The surface this binder covers is a mostly helical patch on the putative transcriptional regulator PdtaR from Rhodobacterales. Leucine, isoleucine and methionine side chains lie beside acidic residues, with a loop proline and a histidine nearby. The binder, a 63-residue minibinder, meets this patch with its first two helices.

The target sequence is: MVSAQGDSRADDTRNTSRPTRVLVVEDEALIGMDLVMTLESWGYVADGPHKNCDQAISALTSFEPDIGILDVNLGRDKTSRPIATEMSRLEIPYLFLTGYSASQTAEDDVLRHAPLLGKPVNHMELRRALLDLVPDRSD

The starting binder is: SNLTPVDRRLLELIGRLMLELGDEEFIRESPEYVEARFRDNPEFLAIYRAILAEARRRARAAQ

Computed backbone of the complex, before any changes:
């Protein structure tokens, strides 16, 4: 396991970490609020829900997430592809959420490179997927 | 009660969302999701359905 930071302002090679910071991109407010509340109950710091890619991309700078949860569809034929592309460029891991009917709007290359979970989201599956992408060594 | 503190907080936020959105917009906010997500929590669903019924009554009164 390789340290993600390397700065020596505090201590050098700890397996202890600050709470993992999760960006939530979801245009349906109830789904997004449920996700944020659930993440916070697990000890994460969550930012969102962001209903569109512009808000989400702005949050990359202001929030500095460690991981993203991105709904594939953001309504009105919009997708989360722009935020996923930017997160890939910044090497920030993410996973997708999808409804089964959303597969017709999916893009092959972007969606194939990240985990994809169905909605309604199984909490055990989501928590496992988050830990697989960003292991949490703090309790 | 079958409501966790997280469930209570979420219901409070749902109620606030109803007040912040227009009634028609709130009615469209994923009632299918809530029914599926909380199908094993009838106390949660009863409160949610009361909130949703109130939004529907307000939408009819605004016509």
């Amino acid at each position: 396991m390789v340290s993600a930071q390397g700065d020596s302002r505090a201590d050098d090679t700890r397996n202890t970490s600050r709470p993992t910071r999760v960006l939530v991109v979801e245009d349906e407010a109830l789904i997004g609020m449920d996700l944020v509340m659930t993440l916070e109950s697990w000890g994460y710091v969550a930012d969102g829900p962001h209903k569109n890619c512009d808000q989400a991309i702005s949050a990359l700078t202001s929030f500095e997430p460690d991981i993203g949860i991105l709904d594939v569809n953001l309504g009105r034929d919009k997708t989360s592809r722009p935020i996923a592309t930017e997160m890939s460029r910044l090497e920030i891991p993410y996973l997708f959420l999808t409804g089964y009917s959303a597969s017709q709007t999916a893009e092959d290359d972007v969606l194939r490179h990240a985990p994809l979970l169905g909605k309604p989201v199984n909490h055990m599956e989501l928590r496992r997927a988050l830990l697989d992408l960003v292991p949490d060594r703090s309790d | 009660s079958n409501l966790t503190p997280v469930d209570r907080r979420l219901l409070e936020l749902i109620g606030r969302l109803m007040l912040e959105l227009g009634d028609e917009e709130f009615i469209r906010e994923s009632p299918e999701y809530v029914e599926a997500r909380f199908r094993d929590n009838p106390e949660f669903l009863a409160i949610y359905r009361a909130i949703l019924a109130e939004a529907r009554r307000r939408a009819r009164a605004a016509q």

Every structure and every effect on binding here is a computer prediction, and none has been measured. Each mutant is made from the running best and compared with it. Mutations always refer to the binder, and target residues are marked as such.

Is L17P/E20V a gain, a loss or neutral for binding? A predicted loss. L17, in the first helix, rests against target A29 and L30, while E20 makes no lasting contact. The mutant cannot be placed on the target with confidence. Proline lacks the backbone NH that a helix relies on, making it a natural suspect, but E20V may contribute too.

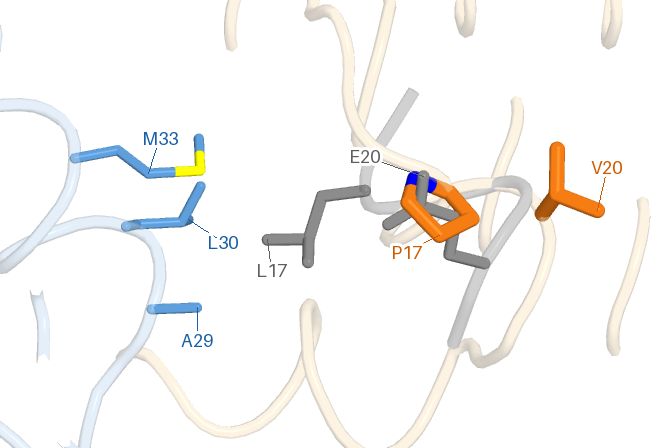
L17P/E20V overlaid on the earlier pose near target A29, L30 and M33, with old side chains gray, new ones orange and target residues blue. Throughout, dashed lines are the polar contacts of just the one model drawn; the description keeps to bonds found in a majority of the models.

Is R9L/R37I an upgrade over the running best? No, it's predicted to be a large downgrade. R9 leans on target M37. R37, in the second helix, forms a salt bridge with target D34 and a hydrogen bond with target H123. Isoleucine can make neither, which may be why no reliable pose emerges, though both arginines go at once.

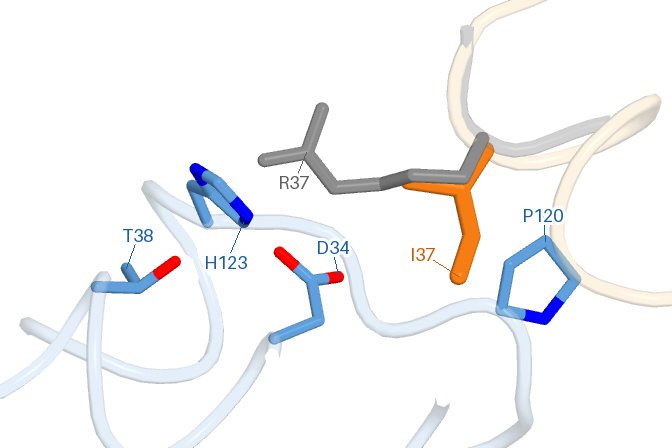
R37I overlaid on the earlier pose, with target D34, T38, P120 and H123.

Would L10H/Y48E disrupt binding? Yes, severely, according to the prediction. L10 nestles among target M33, D34 and M37, whereas Y48, in the third helix, has no stable contact with the target. The mutant's position is uncertain. Polar histidine may sit poorly between methionines, and a new charge at 48 could unsettle the binder's fold.

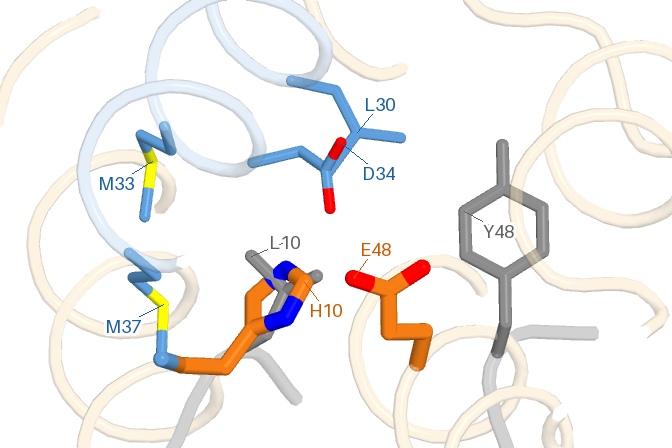
L10H/Y48E, shown with target L30, M33, D34 and M37.

Does F38Q count as a gain, a loss or neither? A large loss in predicted binding, with no dependable pose. F38, in the second helix, only grazes target D34, so its contacts don't explain the result. The ring may instead support the binder's own packing.

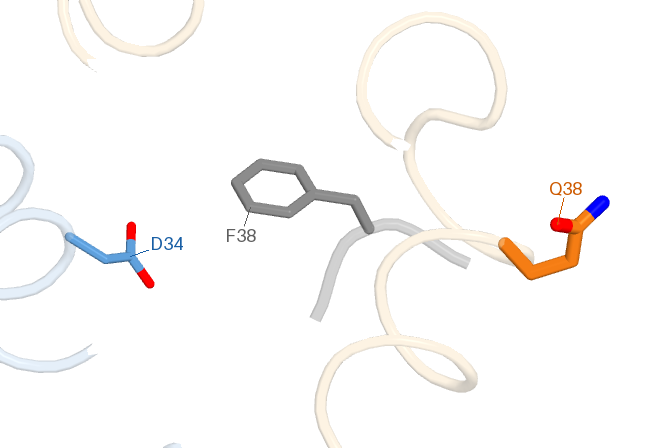
F38Q overlaid on the earlier pose, beside target D34.

Does E29S/R37F improve on the running best? No, it's expected to be a steep downgrade. E29, in the second helix, hydrogen bonds to the backbone of target A29 and touches target L30. Serine has much less reach, and phenylalanine cannot replace R37's polar links to target D34 and H123. Either change could account for the failure to dock convincingly.

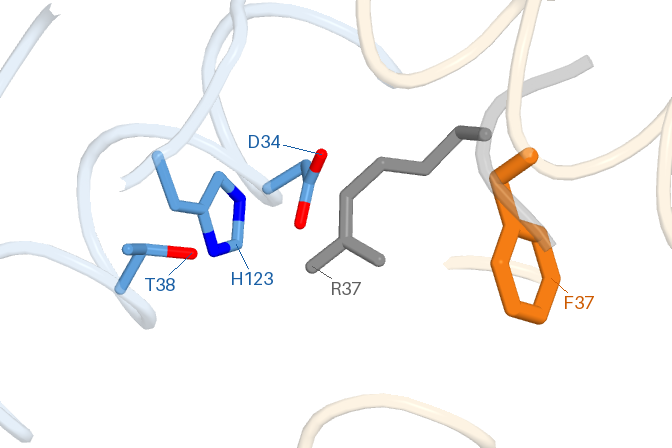
R37F overlaid on the earlier pose, with target D34, T38 and H123.

Would E20V/V34I get in the way of binding? Yes, predicted binding is disrupted, and the pose becomes uncertain. E20 has no regular partner on the target, and V34, in the second helix, just brushes target L30. These contacts offer little explanation. E20V has now appeared in two losing mutants, but never alone.

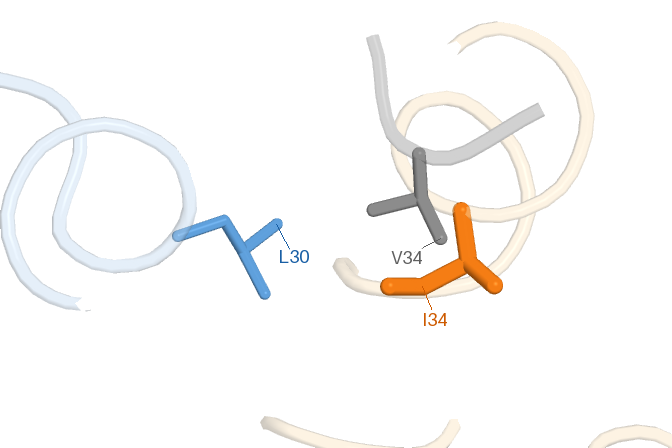
V34I, shown beside target L30.

Is A36G a gain, a loss or a neutral change? The prediction is a loss. A36 sets its methyl group against target P120 in the loop, and the glycine mutant finds no well-defined position. Glycine removes that small nonpolar contact and tends to loosen helices, and either effect could matter.

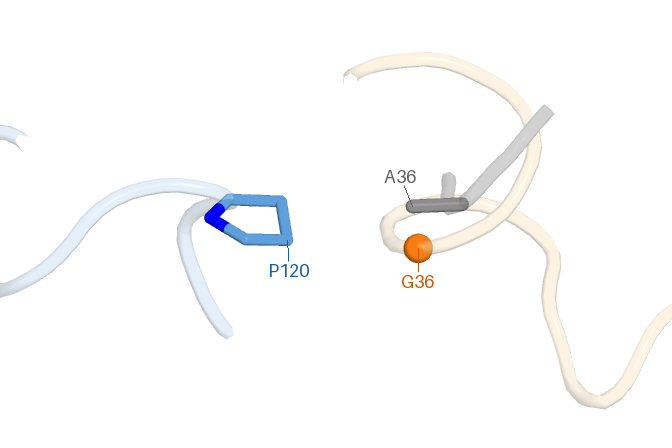
A36G, shown beside target P120.

Is F38L an upgrade? No, it's a major downgrade in the prediction, again without a trustworthy pose. Leucine keeps the position hydrophobic, yet fares badly, as glutamine did. With only a glancing contact to target D34 at stake, the likelier reading is that the binder needs the size or shape of the ring.

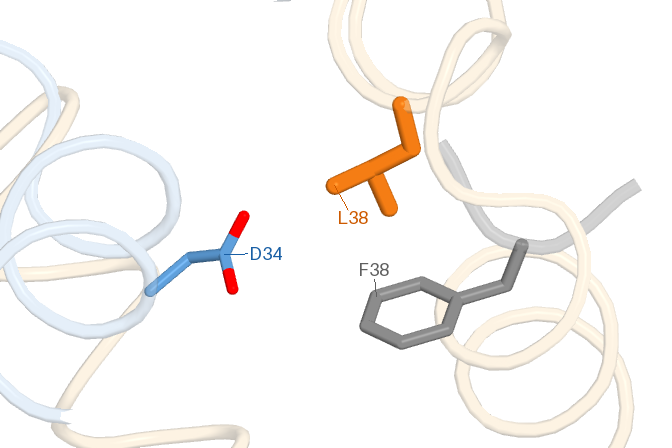
F38L overlaid on the earlier pose, beside target D34.

Would F26M/Y33W disrupt binding? No, it enhances predicted binding. In the second helix, F26 had no consistent target contact, but flexible M26 reaches target L30. Y33 lay against target I31, D34 and P120 and hydrogen bonded to that aspartate. W33 gives up the bond and the proline, keeps the other contacts and adds target L30.

The first helix adjusts too: L10 trades target M33 for L30, L13 leaves target M37, and L17 leaves target A29. Better coverage of target L30 may explain the gain, though neither mutation can claim it alone. This mutant becomes the running best.

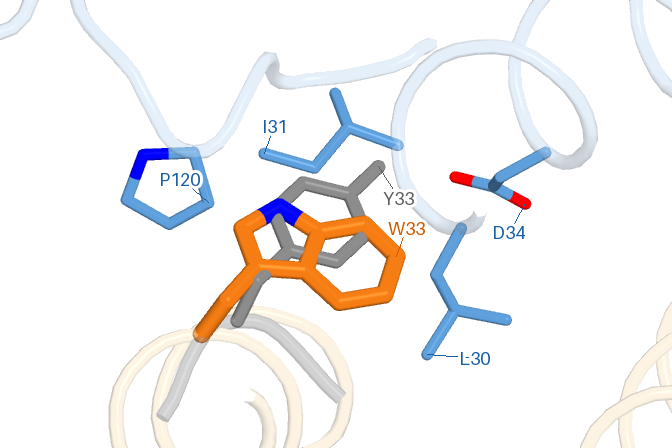
Y33W, shown with target L30, I31, D34 and P120.

Where does L13A fall: gain, loss or neutral? It's a predicted gain. L13, in the first helix, pressed on target M33, while alanine only skims target M33 and M37. Meanwhile L10 picks up target M37 and L17 picks up target M33, although A36 loses target P120. The smaller side chain may let its neighbors settle against the methionines. L13A is carried forward.

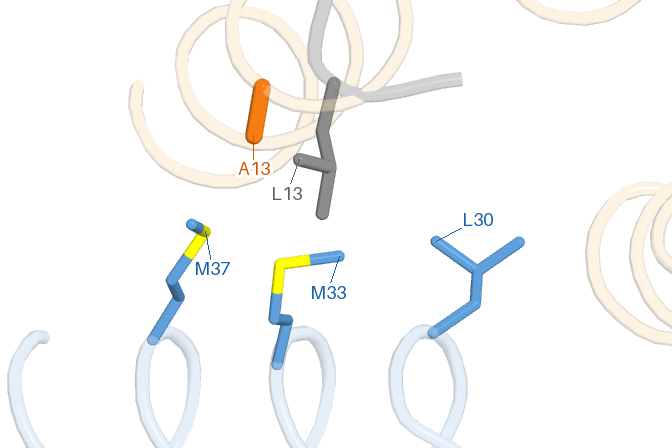
L13A, shown with target L30, M33 and M37.

Does L10Q/R37Q beat the running best? No, it's computed to be a large downgrade, with no clear docking position. L10 now touches target L30, D34 and M37, and glutamine puts a polar amide in that mostly greasy spot. At 37, glutamine can still hydrogen bond but cannot form arginine's salt bridge to target D34. Both are plausible costs.

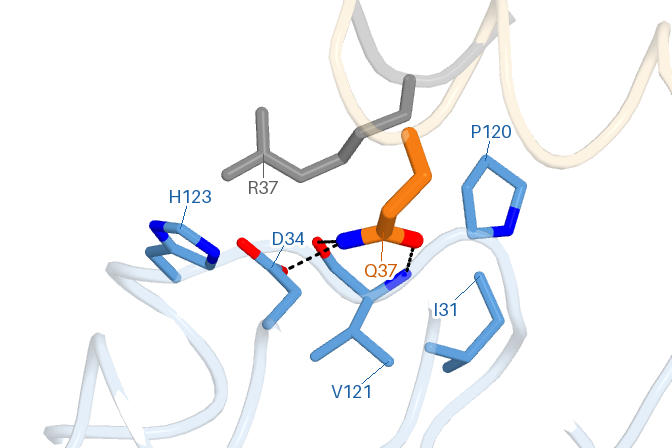
R37Q, shown with target I31, D34, P120, V121 and H123.

Would W33I interfere with binding? Yes, predicted binding suffers. Tryptophan spans target L30, I31 and D34, whereas isoleucine keeps only I31 of these and adds target E28. Binder V34 moves against target L30, but that apparently doesn't compensate. A broad aromatic ring seems to cover this site better than a compact, branched side chain.

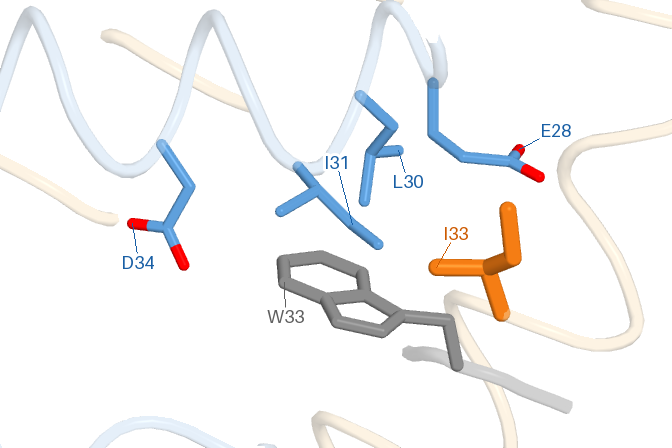
W33I, shown with target E28, L30, I31 and D34.

Is L17Y/W33Y a gain, a loss or neutral? A large predicted gain. Y17 lies against target M33 as leucine did, now offering an aromatic face, a common partner for methionine. Restored Y33 keeps target L30 and I31, regains target P120 and again hydrogen bonds to target D34.

Elsewhere, A13 settles onto target M33, V34 onto target L30 and A36 onto target P120. The whole interface appears to fit more snugly, though the credit cannot be divided between the tyrosines. Both stay in the new running best.

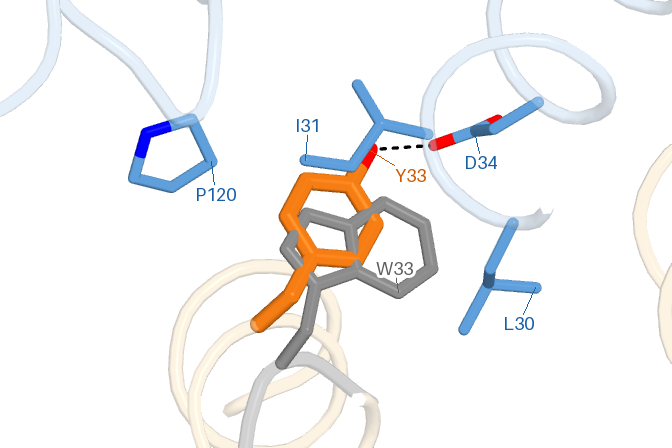
W33Y, shown with target L30, I31, D34 and P120.

Is V6L/E32G a step up from the running best? No, it's predicted to be a long step down. V6, early in the first helix, touches target M37, and leucine keeps that contact while adding target T38. Position 32 has no steady contact before or after. The contacts don't explain the loss, though glycine may weaken the second helix.

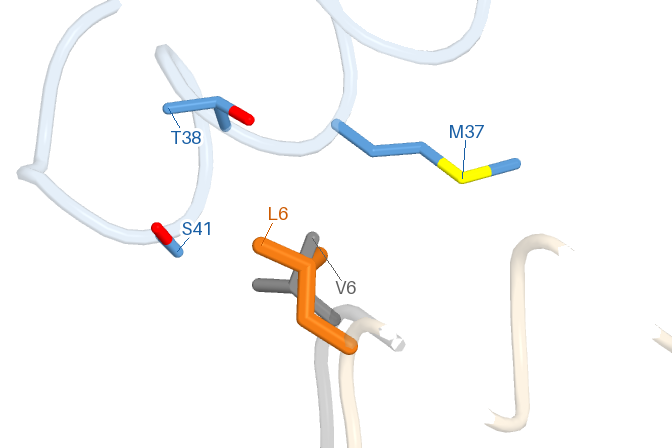
V6L, shown with target M37, T38 and S41.

Would L10N/I14W disrupt binding? Yes, the predicted disruption is severe, and no credible pose remains. L10 sits against target M33, D34 and M37, and I14, a helical turn away, against target L30. Asparagine is polar where leucine is oily, and tryptophan may be too bulky for isoleucine's place. Either could be responsible.

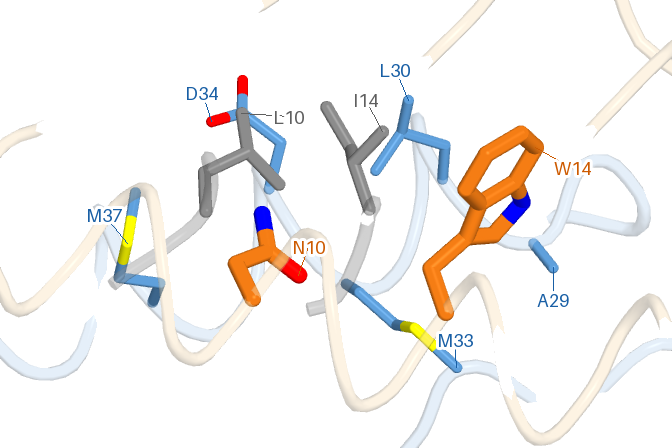
L10N/I14W, shown with target A29, L30, M33, D34 and M37.

Does L10F come out as a gain, a loss or neutral? A large computed loss. Phenylalanine retains target M33, D34 and M37 and even adds target L30. But A13 loses target M33, V34 loses target L30 and A36 loses target P120. The bigger ring seems to prop the surfaces apart, gaining locally at its neighbors' expense.

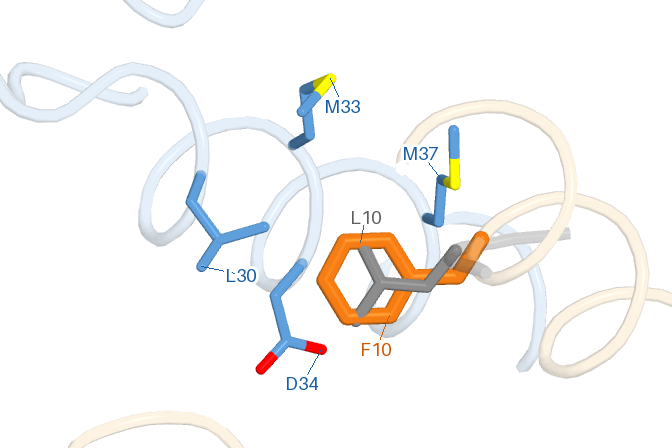
L10F, shown with target L30, M33, D34 and M37.

Is L10F/E32Q an upgrade over the running best? No, it's a large predicted downgrade. F10 again adds target L30 to leucine's contacts, while A13 and V34 again lose their partners. A36 holds on this time, and neither glutamate nor glutamine at 32 steadily engages the target. Since L10F does badly alone, it is the likely cause.

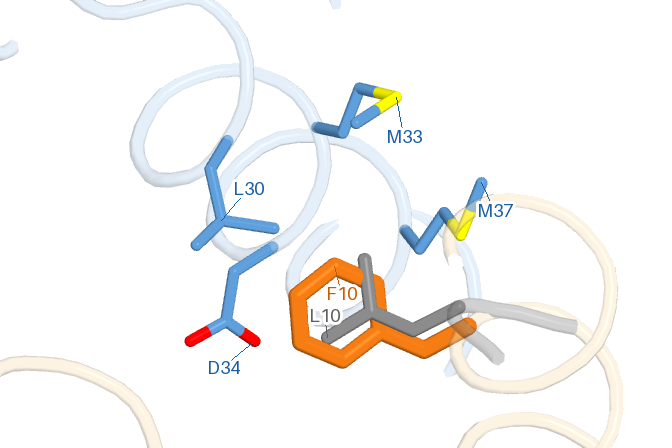
L10F from the double mutant, shown with target L30, M33, D34 and M37.

Would R9Y/R37W upset binding? Yes, badly, in the prediction. In the running best, R9 touches target M37 and forms a salt bridge with target E40. R37 pairs with target D34, lies against target P120 and H123, and hydrogen bonds to the histidine. The mutant has no reliable pose, plausibly because uncharged rings can replace neither salt bridge.

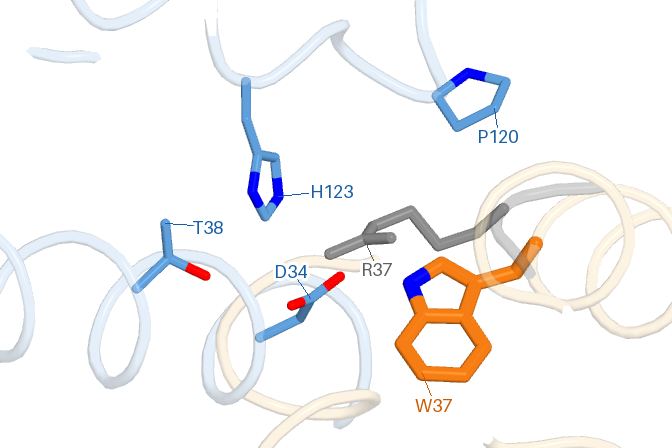
R37W overlaid on the earlier pose, with target D34, T38, P120 and H123.

The best design overall carries L13A/L17Y/F26M, with position 33 back at its original tyrosine. It is predicted to bind far better than the starting design, and its interface is modelled with confidence.

Its sequence is: SNLTPVDRRLLEAIGRYMLELGDEEMIRESPEYVEARFRDNPEFLAIYRAILAEARRRARAAQ

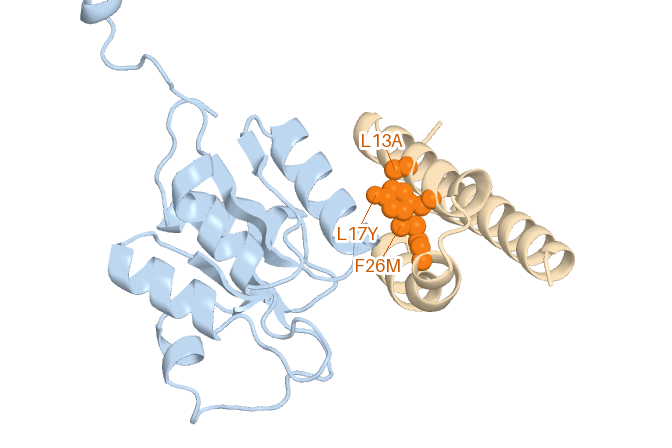
The final complex, with the target pale blue, the binder pale orange and side chains that differ from the start as orange spheres.

So what does this target want? The predictions favor well-fitted nonpolar side chains over target L30, I31, M33 and M37. The binder's first helix supplies V6, L10, A13, I14 and Y17, and its second adds M26, Y33 and V34. Size matters: leucine beats phenylalanine at 10, and alanine beats leucine at 13. Position 33 favors an aromatic ring, with tyrosine also able to hydrogen bond to target D34. Y17 and M26 belong to successful pairs, so their individual value remains open.

Around that patch, the predictions favor keeping R37 for target D34 and H123, R9 for target E40, and A36 against target P120. Every mutant lacking either arginine does much worse, although each carries a second mutation. F38 is worth keeping despite its minimal target contact. The changes to avoid are polar or bulkier residues at 10, loss of the arginines' charge, and glycine or proline within the binding helices.